# Side-chain changes in a minibinder against a putative PAS/PAC sensor protein

The starting design is a 68-residue minibinder that lays two helices against its target, a putative PAS/PAC sensor protein from Synechococcales.

Target sequence: MADLDSEKVTIDQLRGTALPFLRADQEGIVVEINEAFQQVYGWLPDDILGRSLGLILPTFFKDAHHLGFSRFRITEGVGSEVLNHPLKLKTVCKDLREVESEHFIVAEREGSTWSFAATLTPLE

Starting design: PSLEELLEFAEGDYEGLVEEYIENKGNMSPEERERILSDIENARGIVEILSEMVGPKEESEREQRLNQ

The predicted pose of the binder on its target:
Amino acid sequence: MADLDSEKVTIDQLRGTALPFLRADQEGIVVEINEAFQQVYGWLPDDILGRSLGLILPTFFKDAHHLGFSRFRITEGVGSEVLNHPLKLKTVCKDLREVESEHFIVAEREGSTWSFAATLTPLE
Amino acid sequence: PSLEELLEFAEGDYEGLVEEYIENKGNMSPEERERILSDIENARGIVEILSEMVGPKEESEREQRLNQ
Repeated sequence: MADLDSEKVTIDQLRGTALPFLRADQEGIVVEINEAFQQVYGWLPDDILGRSLGLILPTFFKDAHHLGFSRFRITEGVGSEVLNHPLKLKTVCKDLREVESEHFIVAEREGSTWSFAATLTPLE
Repeated sequence: PSLEELLEFAEGDYEGLVEEYIENKGNMSPEERERILSDIENARGIVEILSEMVGPKEESEREQRLNQ
């Protein structure tokens, strides 16, 4: 039986902050951003709504080394603190700058699907 | 690209970075080492986040197996 934590932060609570905010559906499609997100990272609604959240992740813009062998399996899942926990990731701006940012990511089950949201705070 | 495709790509990126580090760490400058270790940590974080998004969907149907 999994431990229940009735004090988890909700998507509505994140939306209610003044921090940059982004929400995606379970397919990773961006469905909501706020004004703060636009101002800090430069993405306008027309640029990112309906598009993949991959647009803000560096992995999908860098010259990745395709030299690696796909046989290696990621088995170290120690990141049990990935959701509901501050996480430092580089975030890609509209002008392709990468900004170290603190992500706080939450997920909510909505019927048979999931919705994901985050606040993002640039770190200098 | 679907969420699963994003995860697959991110896993490949992470694996490639780890392989490069392991194969070249004895011949890296301090600056190169710092850069690749930073890239590895960031790639790991992305894989972990995407896994947390993909996994629940795939596991929910197995949970329907009877019980509770």

In the binder's first helix, Leu3 lies against target Glu27, Leu6 and Phe9 meet target Phe60, and Asp13 forms a salt bridge with target Lys62. The second helix follows a largely hydrophobic surface, placing Ile49 among target Val82, Leu87, Leu89 and Ile105, Met53 against target Leu53 and Phe116, and Pro56 against target Trp114. Every structure here, and every rise, fall or lack of change in binding, is computed rather than measured.

1. The mutant with D13L and E52A is set against the starting design, and its predicted binding is about the same. Binder Leu13 gives up the salt bridge to target Lys62 and the contact with Thr59, resting on target Phe60 instead. Binder Ala52 still reaches target Val82 and Leu83, as the glutamate does. New hydrophobic contact may offset the lost charge pair, though the two changes cannot be separated. Neither is kept.

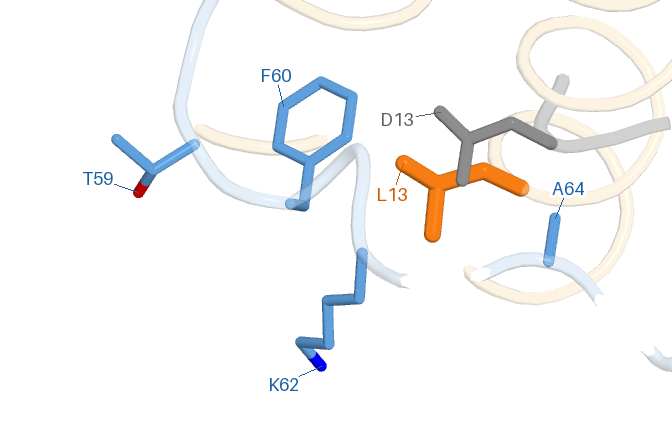
D13L beside target Thr59, Phe60 and Lys62, with the old side chain in gray, the new one in orange and target residues in blue. Here and below, any dashes link polar atoms that lie close in one sampled model; a bond that most other predictions lack is treated as absent in the text.

2. With M53F, the binder is predicted to hold the target less tightly. Binder Met53 fits against target Leu53 and Phe116, whereas the phenylalanine mutant cannot be placed reliably. Both residues are hydrophobic, so the likely difficulty is shape: a rigid ring may not fit where a flexible chain does. The starting design stays.

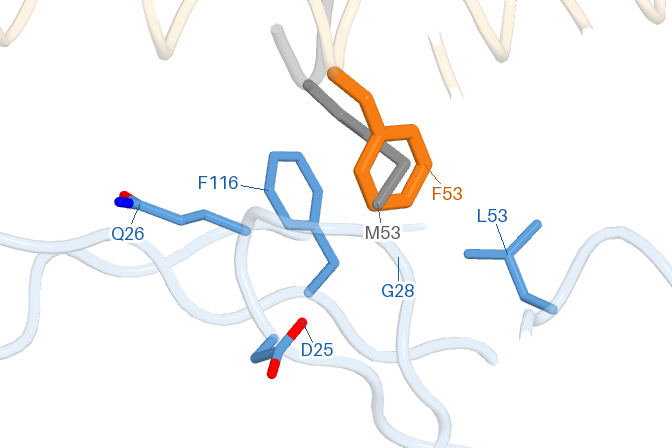
M53F, with target Gly28, Leu53 and Phe116.

3. Together, L6M and E48L amount to a large upgrade in predicted binding. Binder Met6 keeps the leucine's contact with target Phe60, while binder Leu48 keeps the glutamate's contact with target Val82 and adds Thr75. Elsewhere, binder Glu15, Ile46 and Leu50 gain contacts with target Gly68, Thr59 and Phe60, respectively. Leucine plausibly suits the nonpolar valine better than a carboxylate does, and methionine may adapt better to the aromatic ring, but neither change can be credited alone. This mutant becomes the best design so far.

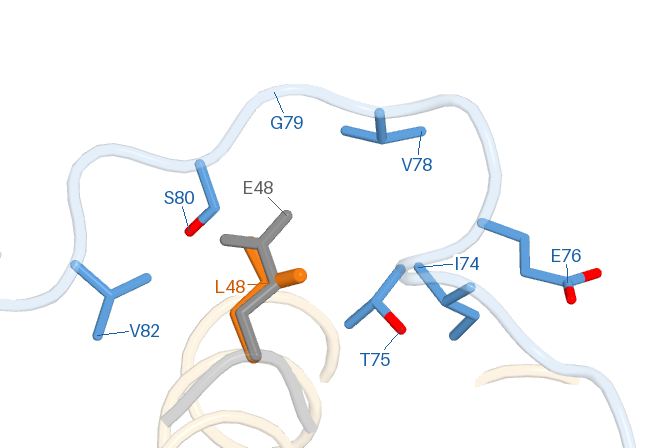
E48L, with target Ile74, Thr75, Val78 and Val82.

4. Compared with the best design so far, the binder carrying M6V shows a large loss of predicted affinity. Binder Met6 lies on target Phe60, and with valine there the model settles on no dependable arrangement. Valine is short, branches close to the backbone and is less suited to helices, so it may both fall short of the ring and unsettle the first helix. Met6 is retained.

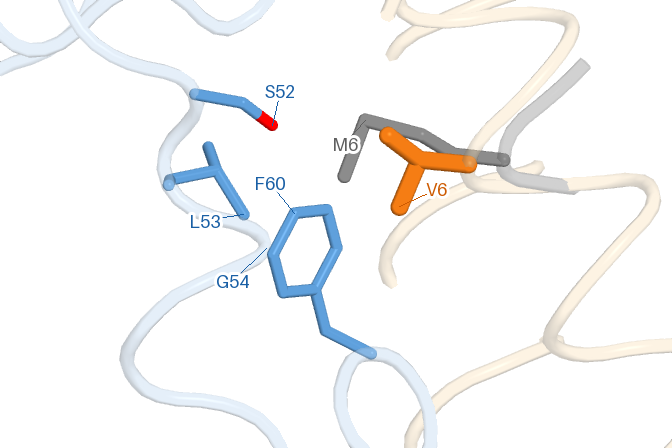
M6V, with target Ser52, Leu53, Gly54 and Phe60.

5. The S60A mutant is expected to associate with the target about as readily as the best design so far. Binder Ser60 hydrogen bonds to the backbone of target Ser112. Alanine lacks the hydroxyl and only grazes that residue and its surroundings, including target Gln26 and Trp114, while binder Pro56 loses contact with target Phe116. The hydrogen bond appears to add little, perhaps because water can replace it. The serine stays.

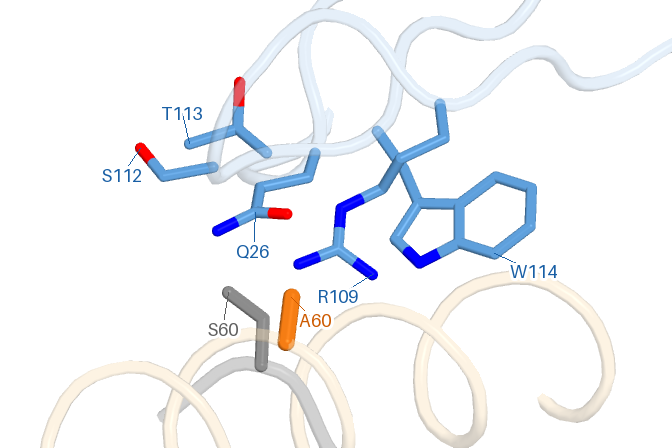
S60A, with target Gln26, Arg109, Ser112 and Trp114.

6. The effect of M53G is to reduce predicted binding sharply. Glycine removes the side chain that reaches target Leu53 and Phe116, and no trustworthy bound structure emerges. It probably leaves a hydrophobic gap and also loosens the second helix. Taken with the phenylalanine mutant, this suggests a site that needs filling by a side chain of suitable shape. The binder keeps Met53.

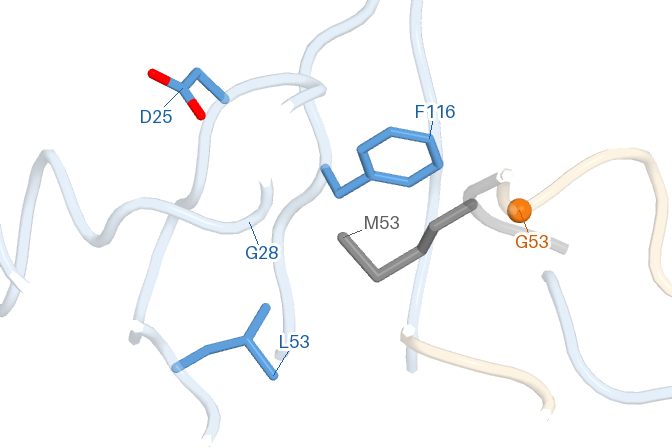
M53G laid onto the earlier design's pose, with target Asp25, Gly28, Leu53 and Phe116.

7. When the I49V mutant is set against the best design so far, its computed binding is superior. Binder Ile49 touches target Val82, Leu87, Leu89 and Ile105, while valine, one carbon smaller, retains only Ile105. The contacts therefore do not explain the gain. One possibility is that the smaller side chain relieves crowding and lets the helix sit more comfortably. I49V is carried forward.

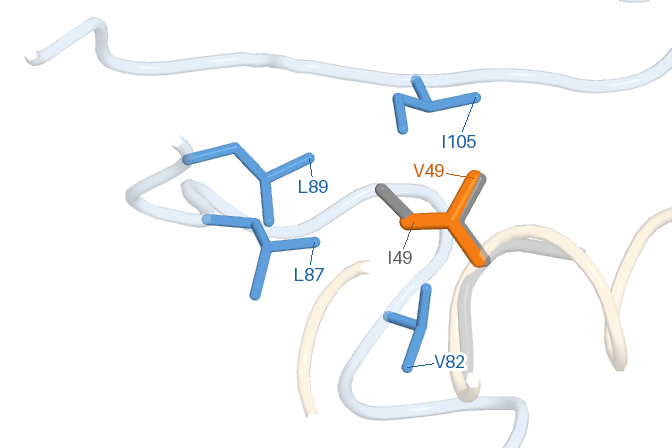
I49V, with target Val82, Leu87, Leu89 and Ile105.

8. With D13M and V49F, the binder is expected to bind far less tightly. Beforehand, binder Asp13 touches target Thr59, pairs with Lys62 and hydrogen bonds to His66, and binder Val49 meets target Ile105. The mutant's placement is too uncertain to give new contacts. Because leucine is tolerated at position 13 in mutant 1, and a smaller residue is favored at 49, crowding by phenylalanine is the likelier cause, though it is not tested alone. Both changes are dropped.

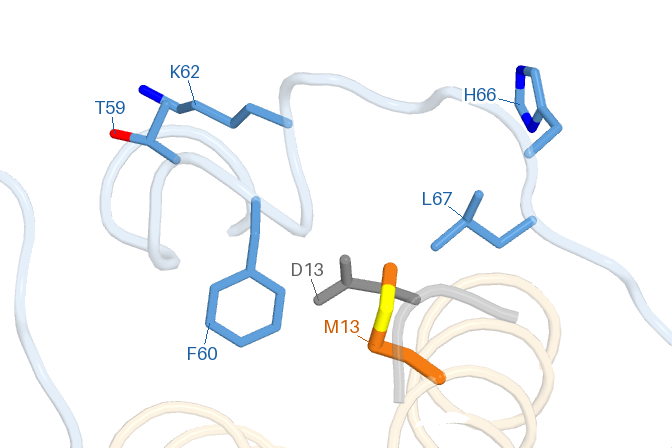
D13M, with target Thr59, Phe60, Lys62 and His66.

9. The pair S38D and E52L is a downgrade to modelled binding. Binder Ser38 only skims target Lys90 and Glu100, whereas aspartate forms a salt bridge with the lysine but also brings its negative charge near the glutamate. Binder Leu52 keeps target Val82 and Leu83 and extends to Ile105 and Phe116. Meanwhile, binder Glu15 loses target Gly68 and binder Leu48 loses target Val82. Charge repulsion or disturbed packing nearby may outweigh the added contacts, and neither change is adopted.

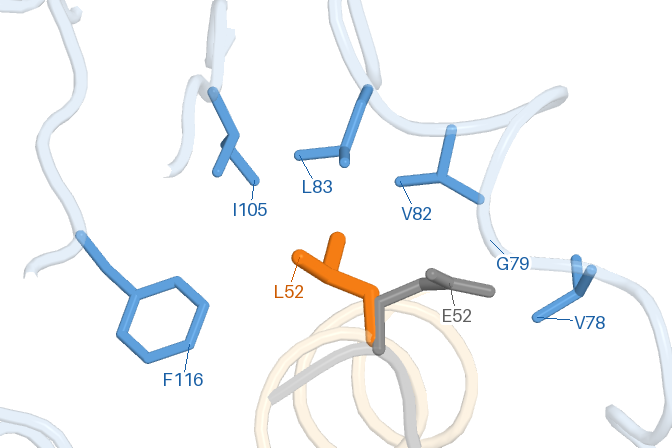
E52L, with target Val82, Leu83, Ile105 and Phe116.

10. Relative to the best design so far, the binder carrying P56L shows a gain in predicted affinity. Like the proline, binder Leu56 lies against target Trp114 and Phe116 and makes a backbone hydrogen bond to Trp114. Nearby, binder Ser60 moves its hydrogen bond from the backbone of target Ser112 to target Gln26. Since position 56 has the same partners, the gain may come from a more regular helix without proline, or from fuller coverage of the aromatic rings. P56L is carried forward.

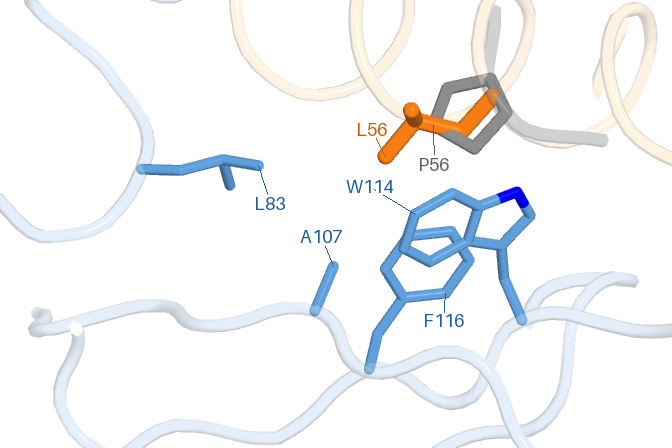
P56L, with target Leu83, Ala107, Trp114 and Phe116.

11. The E11D mutant is predicted to engage the target about as well as the best design so far. Binder Glu11 makes only glancing contact with target Ile74, and the shorter aspartate is similarly marginal against target Phe72. The charge is conserved at the rim of the interface, where length seems to matter little. Glu11 remains.

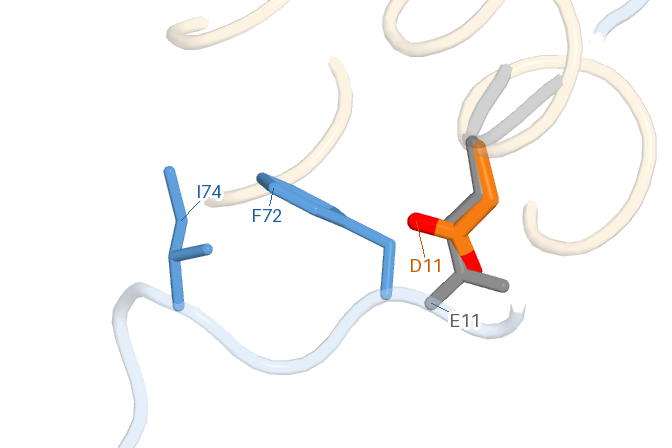
E11D, with target Phe72 and Ile74.

12. L56Y essentially leaves computed binding as it is. Binder Tyr56 preserves the backbone hydrogen bond to target Trp114 and the contacts with Trp114 and Phe116, and it also reaches target Leu83 and Ala107. The site evidently has room for a ring, but leucine may already supply most of the useful hydrophobic burial. Leu56 stays in place.

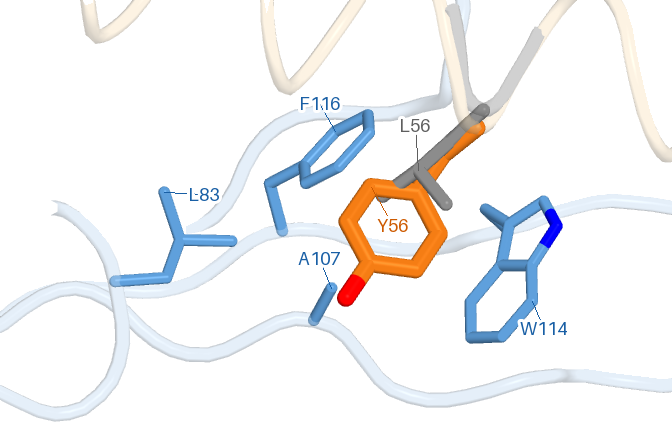
L56Y, with target Leu83, Ala107, Trp114 and Phe116.

13. Set against the best design so far, the Q64I mutant is indistinguishable in predicted binding. Binder Gln64 touches target Ser112 and hydrogen bonds to its backbone, whereas isoleucine keeps only the touch. The hydrogen bond from binder Asp13 to target His66 also disappears. As in mutant 5, a polar link to this target loop appears dispensable. The change is not taken up.

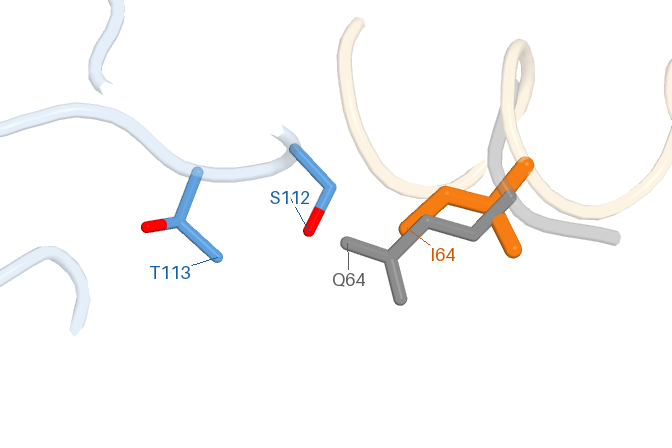
Q64I, with target Ser112 and Thr113.

14. With E19R, the binder is expected to bind much as before. Binder Glu19 brushes target Gly68 and Phe69, and arginine finds no lasting partner on the target. That a charge reversal has so little effect suggests this position lies mostly in solvent. Glu19 is retained.

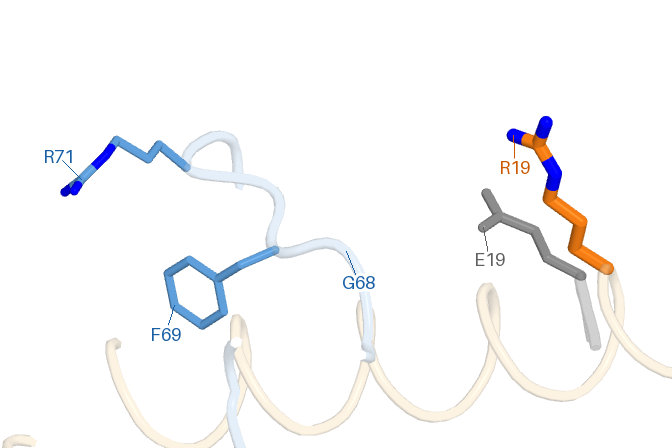
E19R, with target Gly68, Phe69 and Arg71.

15. E11I and R44K together count as neutral for predicted binding. Binder Ile11, like the glutamate, hardly reaches target Ile74, so its hydrophobic surface probably goes unused. Binder Lys44 keeps the arginine's charge and its faint contact with target Glu76, and also grazes target Gly77. Binder Glu15 loses contact with target Gly68. Both changed positions appear peripheral, and neither change is kept.

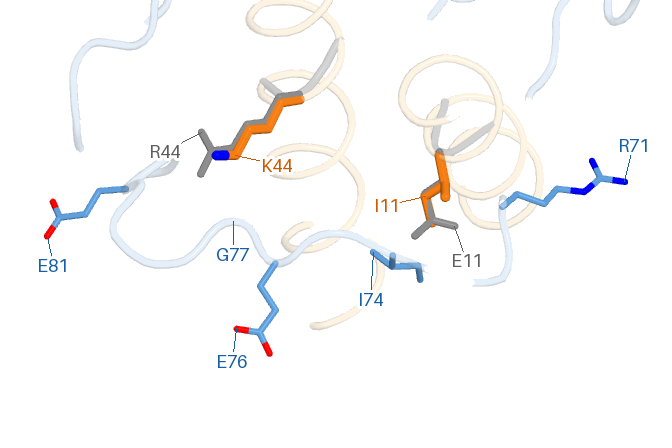
E11I and R44K, with target Ile74, Glu76 and Gly77.

16. In comparison with the best design so far, the binder carrying L3Y and E52F shows a large loss of computed affinity. Where binder Leu3 meets only target Glu27, tyrosine spreads over target Gln26, Glu27, Gly28 and Phe116 and hydrogen bonds to the backbone of Asp25. Binder Phe52 adds target Val82 to the existing contact with Leu83. Binder Pro1 gains target Ser52, but binder Lys57 no longer rests on target Glu27. The added contacts do not account for the loss, although either ring might interfere with the seating of the helices. Both changes are discarded.

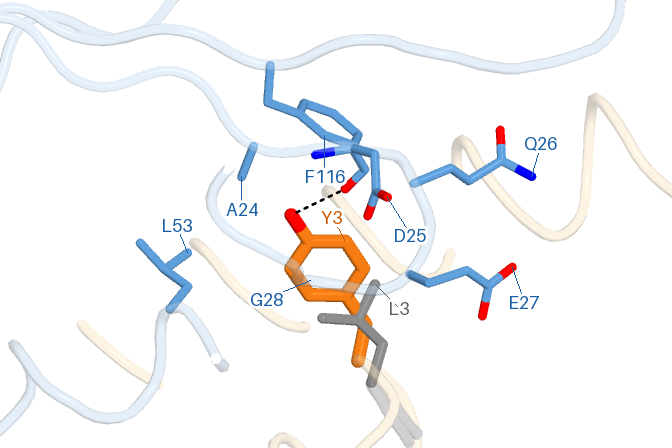
L3Y, with target Asp25, Gln26, Glu27, Gly28 and Phe116.

17. The I22Y mutant is modelled to associate about as readily as the best design so far. Neither isoleucine nor tyrosine at binder position 22 keeps a consistent contact with the target, so the larger ring presumably has nothing to engage or obstruct. Ile22 stays.

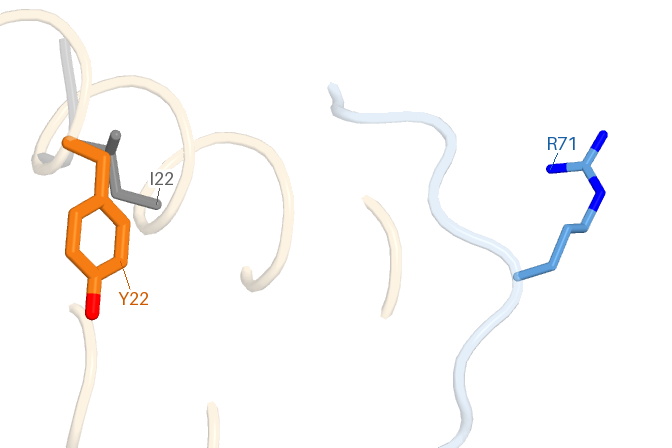
I22Y, with target Arg71.

18. The combined effect of L3R and L56V is to reduce predicted binding greatly. Binder Arg3 replaces leucine's packing against target Glu27 with a salt bridge, and it touches target Gln26 and hydrogen bonds to its backbone. Binder Val56 retains the leucine's links to target Trp114 and Phe116. Binder Glu19 gains a salt bridge with target Arg71, but binder Lys57 loses its packing against target Gln26 and Glu27, and binder Ser38 its hydrogen bond to target Lys90. Arginine may displace Lys57 from the target loop, or valine may weaken the helix, and the two effects cannot be told apart. Neither change is kept.

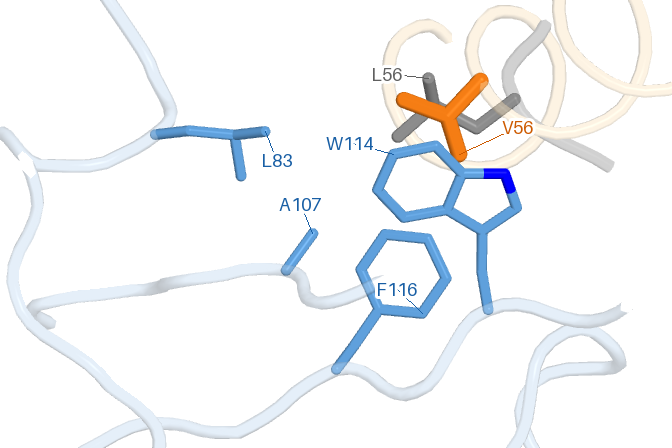
L56V, with target Leu83, Ala107, Trp114 and Phe116.

The best design overall is mutant 10, which carries L6M, E48L, I49V and P56L. Its predicted binding is far better than that of the starting design, and its interface is modelled with confidence.

Final design: PSLEEMLEFAEGDYEGLVEEYIENKGNMSPEERERILSDIENARGIVLVLSEMVGLKEESEREQRLNQ

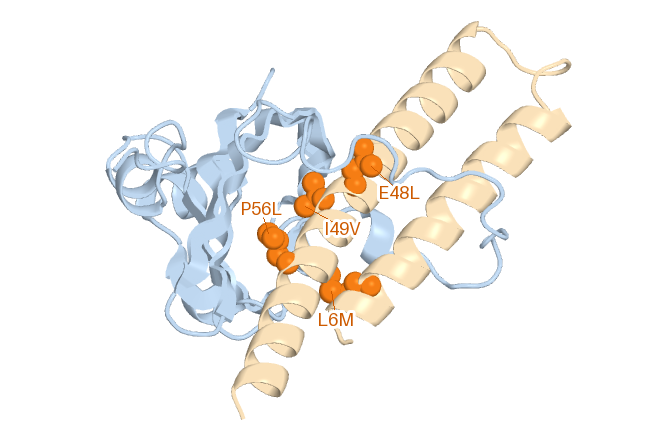
The whole final complex, with the target in pale blue, the binder in pale orange and the side chains that differ from the start as orange spheres.

Against this target, the predictions favor a hydrophobic face on the binder's second helix, with each side chain sized to its site. That means leucine at 48 beside target Val82, a small valine at 49 against target Val82 and Ile105, a flexible methionine at 53 against target Leu53 and Phe116, and leucine or tyrosine in place of proline at 56, over target Trp114 and Phe116. On the first helix they favor methionine at 6, which joins binder Phe9 and Leu50 around target Phe60, although its advantage over leucine is seen only together with E48L. Binder positions 11, 19, 22, 44, 60 and 64 accept the changes tried with little predicted effect.

The predictions argue against valine at binder position 6 and against glycine or phenylalanine at 53. On the less certain evidence of paired changes, they also disfavor phenylalanine at 49, leucine or phenylalanine at 52, and tyrosine or arginine at 3, where both replacements coincide with binder Lys57 losing its packing against target Glu27. Extra contacts and new salt bridges are by themselves a poor guide to predicted affinity, which seems to depend more on nonpolar side chains that fit without disturbing their neighbors.